# Side-chain changes in a nanobody against PTS fructose transporter subunit IIB

An arginine on a β-strand marks this site on PTS fructose transporter subunit IIB from Bacillaceae. The site also takes in an acidic loop and a helix bearing glutamates.

Target sequence: MKQFKVLSICGSGTVTSTMVAEKVKEEMALRGISLTTNTGKPTEALSLAQTGQYDVVVHTSPLPEGDYGIPRISSISCLTGIGEEEFFDEVEETLKSLS

Starting nanobody: QVQLQESGGGLVQAGGSLRLSCAASGRTSALLIMGWFRQAPGKEREFVATIMIVKGKTYYTDSVKGRFTISRDNAKNTVYLQMNSLKPDDTAVYYCAADTYRSPYYYRESAYYYWGQGTQVTVSS

Predicted starting complex, target first:
């Protein structure tokens, strides 16, 4: 089973991006999807995406325009608590579409 | 990187139909939104229709609702615009657009990073 790599981007700092990353990892595991996570800031998101090391970006903040080469999904629901199920559904469906 | 190539444009009489295709190549699995814009002579480019790749939800500008249908062939990474009941006012260059982020502002050009070269649609009276 492929283990996906997820990049978590938050503008408010490492604690928030780590919390989002942990929520995504835990929920995908419950859905049978194994992944690892790394965190980053919005200003480095494009360059990190372009390394080819990640399968998807989840982000709570706007990202710069550019050729990301991987899907980008808003994770603001993890901060607000509103619409989290729909967010996790989108992450799951997106990851499954990559294979 | 993603490349988009439109096809299917042409000359058609009013009341007729055309189907446009947009073939995506490159890292197409990264795309979360694909859509169509058009630019008539002397006018600004305007939103026509878009489809959300994962959930399949579609949106249309008011002037084409009921006449145009956007759809996607997942196996071929191709998006279609079926245009029925065409009017002279539909005459334009039609552009395919796509992005790796599903923006809530899908009707804006700024929501899309990748663009095709355009295909001409001419509707004669």
């Amino acid at each position: 089973m492929k283990q996906f790599k997820v990049l978590s981007i938050c503008g408010s700092g490492t604690v928030t991006s780590t919390m989002v990353a942990e929520k995504v990892k835990e929920e995908m595991a419950l859905r049978g999807i194994s992944l690892t996570t790394n965190t980053g800031k919005p200003t480095e998101a494009l360059s990190l995406a372009q390394t080819g090391q990640y399968d998807v970006v989840v982000h709570t903040s706007p990202l710069p325009e550019g050729d990301y080469g991987i899907p980008r999904i808003s994770s603001i629901s993890c901060l607000t608590g509103i619409g989290e199920e729909e967010f996790f559904d989108e992450v799951e469906e997106t990851l499954k579409s990559l294979s | 990187q993603v490349q988009l190539q439109e096809s299917g444009g042409g000359l058609v009489q009013a009341g007729g139909s055309l189907r446009l295709s947009c073939a995506a190549s490159g890292r197409t699995s990264a795309l979360l939104i694909m859509g169509w814009f058009r630019q008539a002579p002397g006018k600004e480019r305007e939103f026509v229709a878009t489809i959300m790749i994962v959930k399949g939800k579609t949106y249309y500008t008011d002037s084409v609702k009921g006449r145009f249908t956007i759809s996607r062939d997942n196996a071929k990474n191709t998006v279609y615009l079926q245009m029925n009941s065409l009017k002279p006012d539909d005459t334009a260059v039609y552009y395919c657009a796509a992005d790796t982020y599903r923006s809530p502002y899908y009707y804006r050009e700024s929501a899309y990073y990748y663009w095709g070269q355009g295909t001409q649609v001419t509707v004669s009276s």

Numbering is sequential along each chain, not by an antibody scheme. Every structure and outcome comes from a computer prediction of the interface, with nothing measured in the lab.

In the starting design, binder D99, T100 and Y101 in CDR3 gather around that arginine, target R72. CDR1 and binder Y113 and Y114 meet the target loop, while binder V54 and R102 reach the helix. Each mutant is made from and compared with the baseline, the best design so far.

## T100S and Y101E

T100S with Y101E in CDR3 gives a predicted gain in binding, and the mutant becomes the baseline. S100 keeps threonine's hydrogen bonds to target R72 but no longer rests against I70. Where Y101 lies against target H59 and R72, E101 hydrogen bonds to H59 and forms a salt bridge with R72. Binder Y113 also reaches target E65. Charge pairing is a plausible cause, although neither change is tested alone.

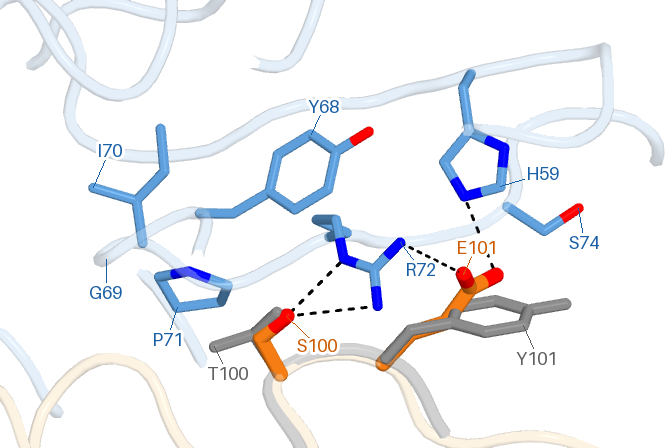
T100S and Y101E near target H59, I70 and R72, with old side chains gray, new ones orange and target residues blue. Dashes in these pictures mark polar contacts in a single prediction; only those that persist from model to model count as bonds in the text.

## A30I, Y113F and Y114F

Combining A30I, Y113F and Y114F brings a large predicted loss, so the baseline stays. There, A30 in CDR1 sits against target G69 and I70, Y113 covers E65 to D67, and Y114 hydrogen bonds to D67. The mutant cannot be placed reliably on the target. Crowding at position 30 or removal of the tyrosine hydroxyls could be responsible.

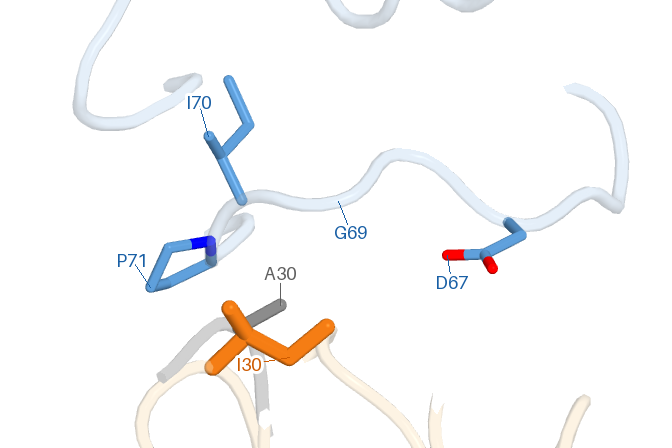
A30I beside target D67, G69, I70 and P71.

## S100F

S100F is predicted to impair binding severely and is dropped. Binder S100 bonds to target R72 through both backbone and side chain, whereas the mutant has no dependable binding position. Phenylalanine lacks the hydroxyl, and its ring probably does not fit where the two backbones approach closely.

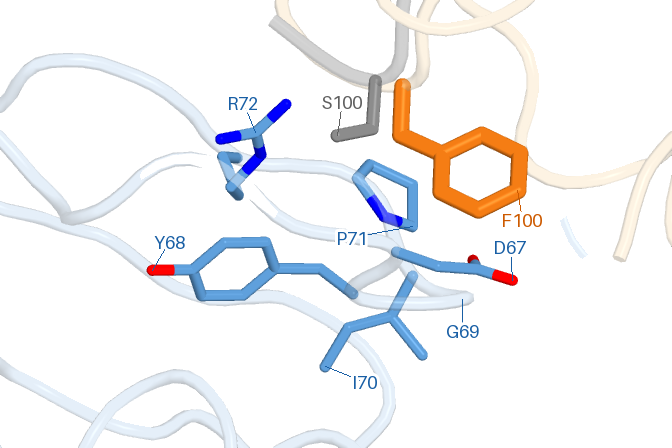
S100F with target residues D67 through R72.

## L32V and K55I

A predicted loss follows from L32V in CDR1 with K55I in CDR2, and neither is kept. Valine still touches target P71, as leucine does, but isoleucine gives up lysine's glancing contact with target E93. Binder Q1 also stops resting against target D67. A smaller hydrophobic surface or the removal of a positive charge near the acidic helix may contribute.

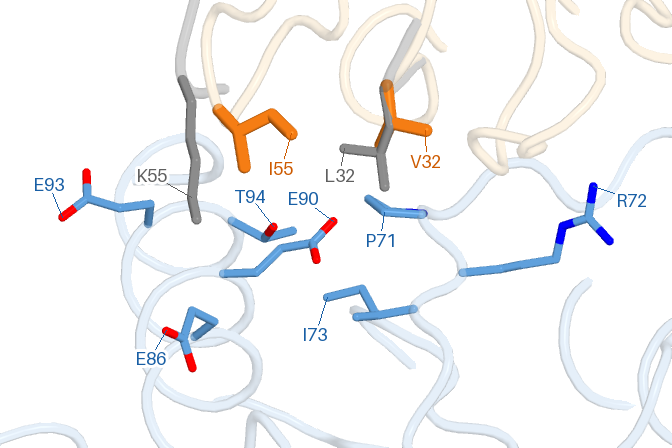
L32V and K55I with target P71, E90, E93 and their neighbours.

## Y113V

On its own, Y113V in CDR3 produces a large predicted loss, and tyrosine stays. The baseline's tyrosine lies along target E65, G66 and D67, while the mutant's placement is uncertain. A short, branched valine presumably cannot cover this stretch of loop as a flat ring does.

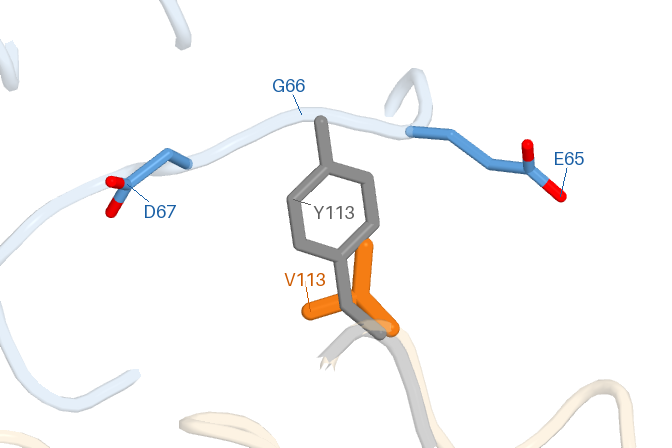
Y113V beside target E65, G66 and D67.

## A30D and V54T

Together, A30D and V54T are predicted to impair binding sharply and are discarded. In the baseline, A30 meets target G69 and I70, and V54 in CDR2 leans on target E93. No trustworthy complex emerges for the mutant. Both changes add polarity at packing contacts, and aspartate may also be repelled by the acidic loop.

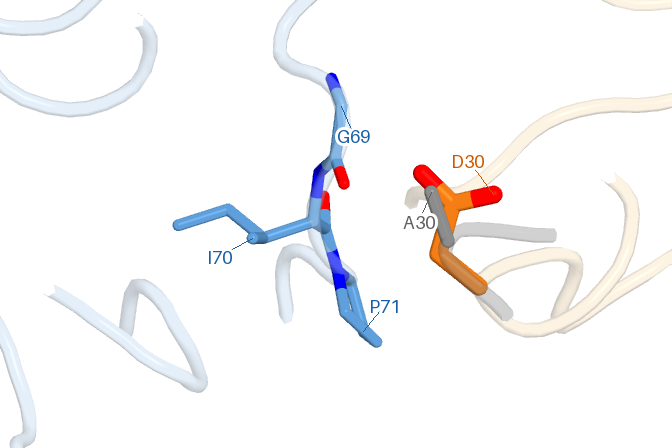
A30D next to target G69, I70 and P71.

## D99G and R102V

The CDR3 pair D99G and R102V gives a large predicted loss, leaving the baseline in place. The changes remove the side chains that form salt bridges with target R72 and E90, respectively, and the mutant finds no convincing position. Glycine may also loosen CDR3. The share of each change is unresolved.

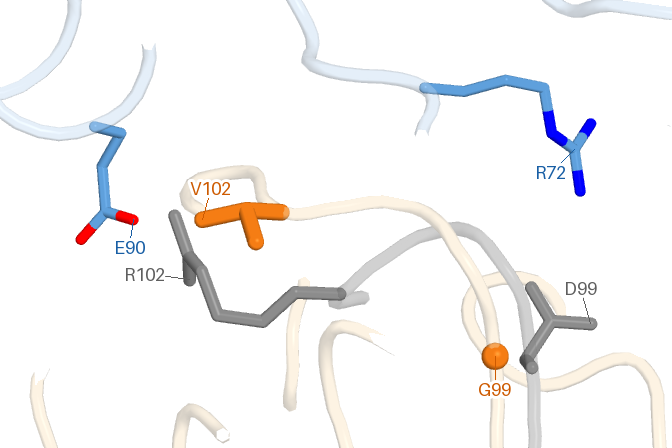
D99G and R102V with target R72 and E90.

## V54L

V54L in CDR2 is predicted to improve binding and is carried forward. Valine contacts target E93, and leucine extends that contact to T94. The longer hydrophobic side chain appears to reach more of the helix, where even polar residues offer carbon atoms to pack against.

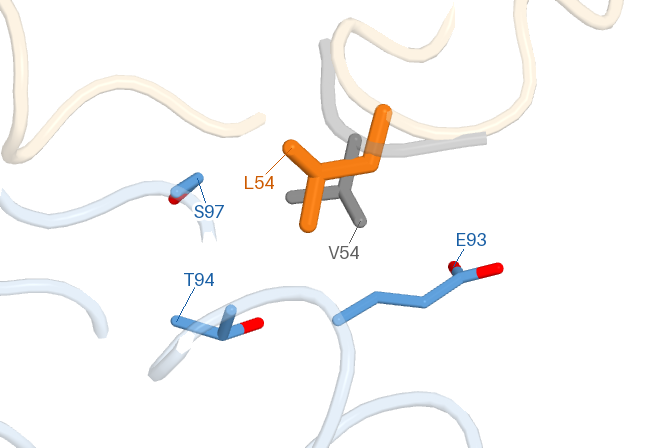
V54L beside target E93, T94 and S97.

## S100G and S110R

With S100G and S110R in CDR3, the predicted loss is large, and both serines are retained. G100 keeps the backbone hydrogen bond to target R72 but loses the side-chain one. S110 grazes target E65, whereas R110 makes no lasting contact. Extra packing of binder R102 against target E90 does not compensate. The missing hydroxyl and added flexibility at position 100 are likely factors, though R110 may share the blame.

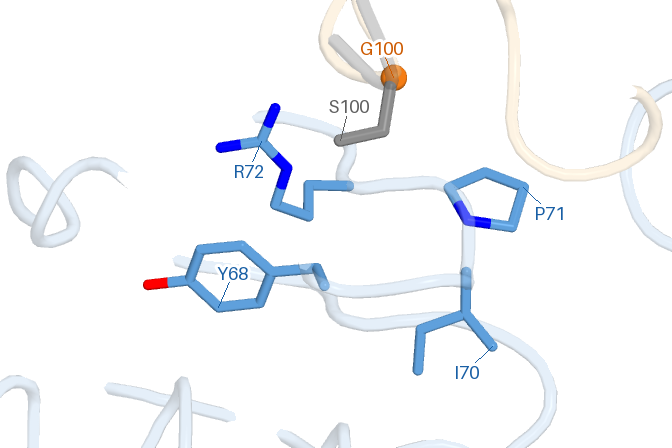
S100G with target Y68, I70, P71 and R72.

## M52R and R102I

M52R in CDR2 with R102I in CDR3 leaves predicted binding about the same, so the baseline holds. The salt bridge from R102 to target E90 disappears, and I102 only brushes that glutamate. R52 brushes it too, replacing a methionine with no stable contact, and binder L54 gains target S97. Either these small additions offset the bridge or it contributes little.

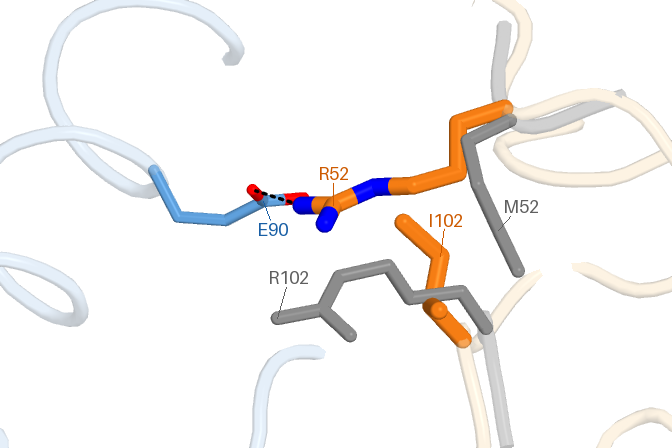
M52R and R102I around target E90.

## A30G, R102P and Y113E

A30G, R102P and Y113E together cause a large predicted loss and are not adopted. The baseline's A30 and Y113 lie against the target loop, and R102 pairs with target E90. The mutant's contacts cannot be assigned with confidence. Glycine removes a packing methyl, proline constrains CDR3, and glutamate brings negative charge toward target D67, any of which could matter.

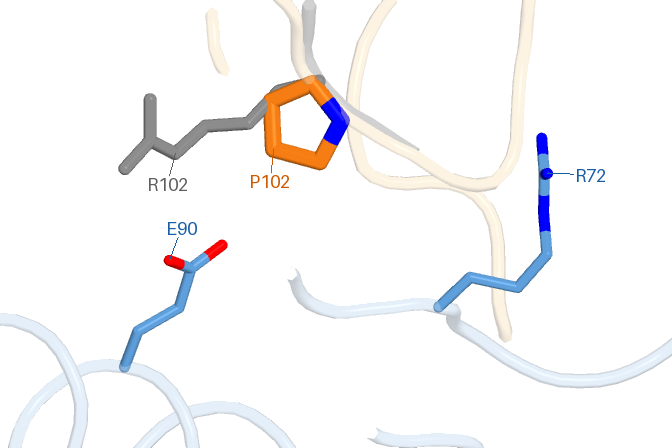
R102P near target R72 and E90, with the mutant laid onto the baseline's pose.

## A30V and R102E

Binding is predicted to suffer greatly with A30V and R102E, and the baseline stands. No reliable arrangement of the mutant is found. Valine adds bulk where alanine fits against target G69 and I70, and glutamate puts a like charge where arginine pairs with target E90. Crowding and repulsion are both reasonable explanations.

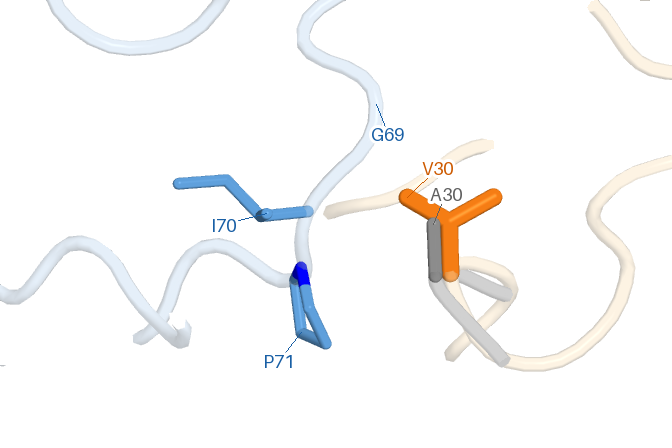
A30V beside target G69, I70 and P71.

## R102L and S110T

R102L with S110T is predicted to impair binding, and neither change is retained. L102 only skims target R72 and E90, in place of arginine's salt bridge to E90. T110, like serine, makes marginal contact with target E65. The lost bridge may matter here, but the neutral mutant containing R102I also lacks it, so the explanation is incomplete.

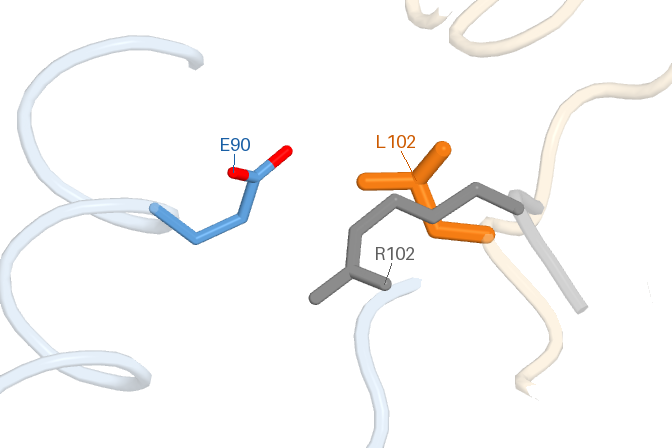
R102L near target E90.

## M52R, R102I and P104K

The combination of M52R, R102I and P104K yields a predicted gain and becomes the baseline. R52 takes over the salt bridge to target E90, which I102 scarcely reaches. Binder L54 adds target S97, and binder R27 regains a hydrogen bond to the backbone of target G69. Only P104K separates this mutant from the neutral M52R and R102I pair, so it makes the difference in this setting. Neither P104 nor K104 holds a target contact, which suggests an indirect effect through CDR3 shape or overall charge.

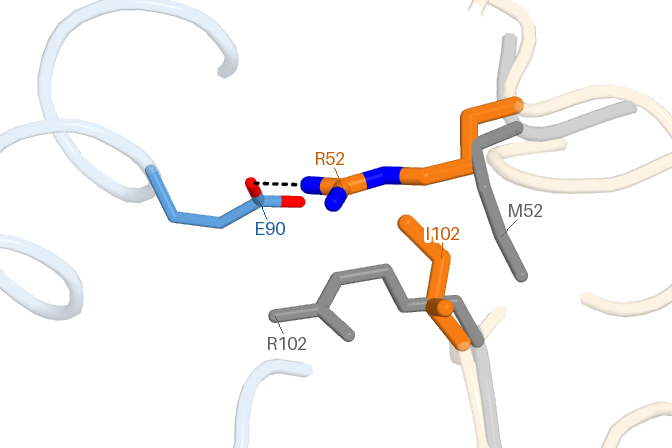
M52R and R102I with target E90.

## R27K

R27K in CDR1 is predicted to be roughly neutral, and arginine stays. Lysine still lies against target G69 but lacks arginine's hydrogen bond to its backbone. That bond seems dispensable when a long, positive side chain remains.

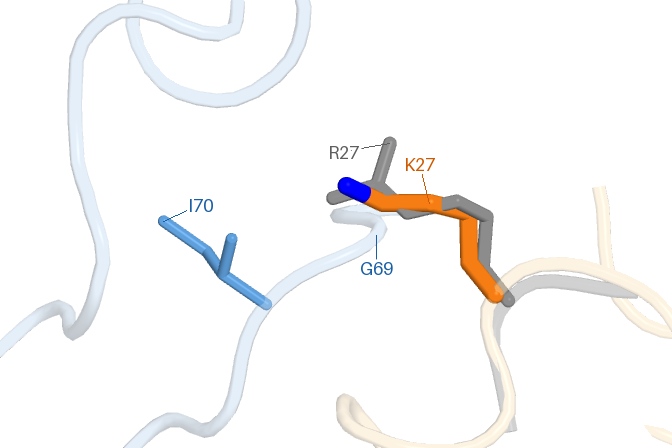
R27K beside target G69 and I70.

## A30N

The single change A30N leads to a large predicted loss and is set aside. Alanine's methyl nestles against target G69 and I70, whereas the asparagine mutant has no well-defined placement. This isolates position 30 as sensitive, probably because the space is too tight for a larger, polar group.

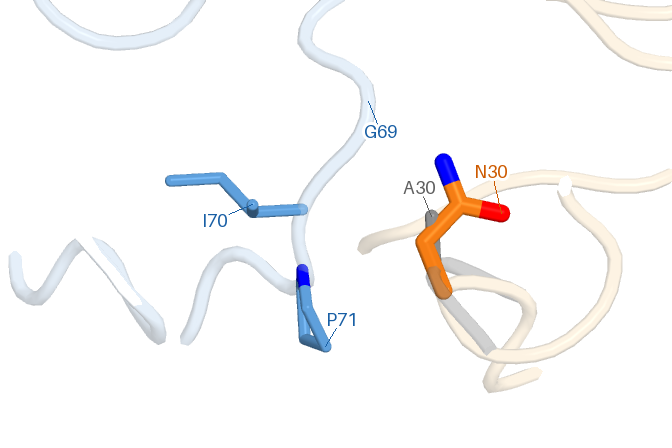
A30N next to target G69, I70 and P71.

## R52E and Y106L

Predicted binding changes little with R52E and Y106L, and the baseline is kept. E52 loses arginine's salt bridge to target E90 and forms no steady replacement. Position 106 in CDR3 has no persistent target contact as either residue. The contacts do not explain why charge reversal is tolerated, but a bridge to E90 appears optional here.

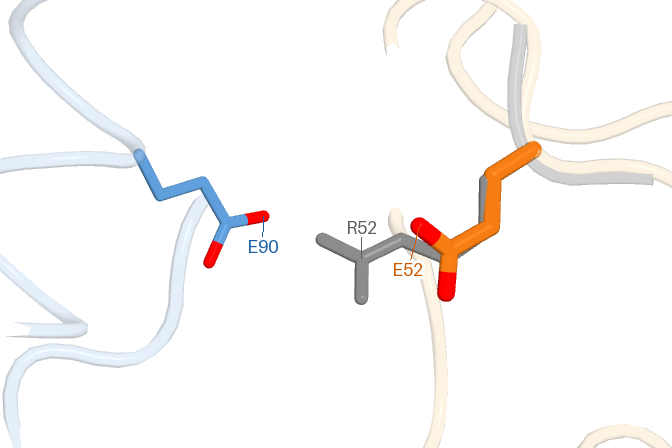
R52E near target E90.

## S29R, L32E and Y113D

S29R, L32E and Y113D are jointly predicted to impair binding heavily and are not carried forward. In the baseline, S29 lightly touches target P71 and L98, L32 rests on P71, and Y113 spans E65 to D67. The mutant's orientation is unresolved. Its new carboxylates plausibly suit neither the nonpolar proline nor the acidic loop, and R29 adds bulk.

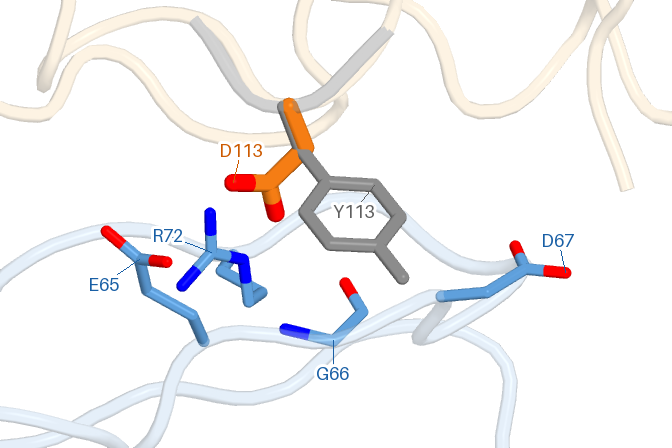
Y113D near target E65, G66, D67 and R72, with the mutant laid onto the baseline's pose.

## The resulting design and the target's preferences

The best design overall carries M52R, V54L, T100S, Y101E, R102I and P104K. It shows a large predicted gain over the start, with a confidently modelled interface.

Final nanobody: QVQLQESGGGLVQAGGSLRLSCAASGRTSALLIMGWFRQAPGKEREFVATIRILKGKTYYTDSVKGRFTISRDNAKNTVYLQMNSLKPDDTAVYYCAADSEISKYYYRESAYYYWGQGTQVTVSS

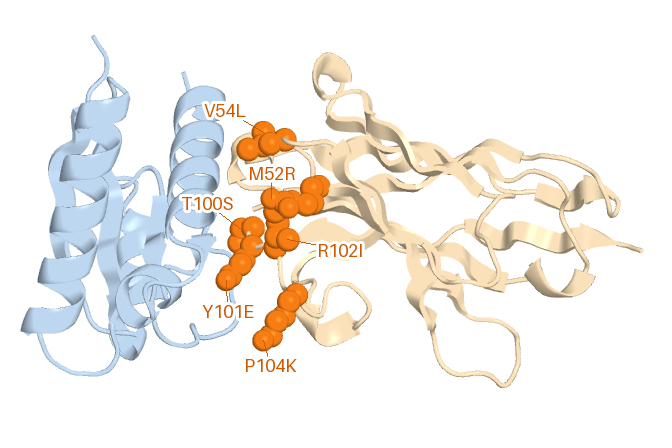
The whole final complex, with the target pale blue, the binder pale orange and side chains that differ from the start as orange spheres.

The predictions favor a binder that surrounds target R72 with acidic side chains at positions 99 and 101 and a small hydrogen-bonding serine at 100. Along the target loop, they favor alanine at binder position 30 and tyrosine at 113, accompanied by L32 against target P71 and Y114 bonded to target D67. On the helix, leucine at binder position 54 is preferred to valine. An arginine at 52 or 102 can pair with target E90, although that bridge seems optional, and K104 appears to help indirectly alongside R52 and I102.

The clearest changes to avoid are a larger polar residue at 30, a bulky ring at 100 and a short branched residue at 113. Combined changes also argue, less directly, against other replacements of A30, glycine at 99 or 100, and negative charge at 32 or 113.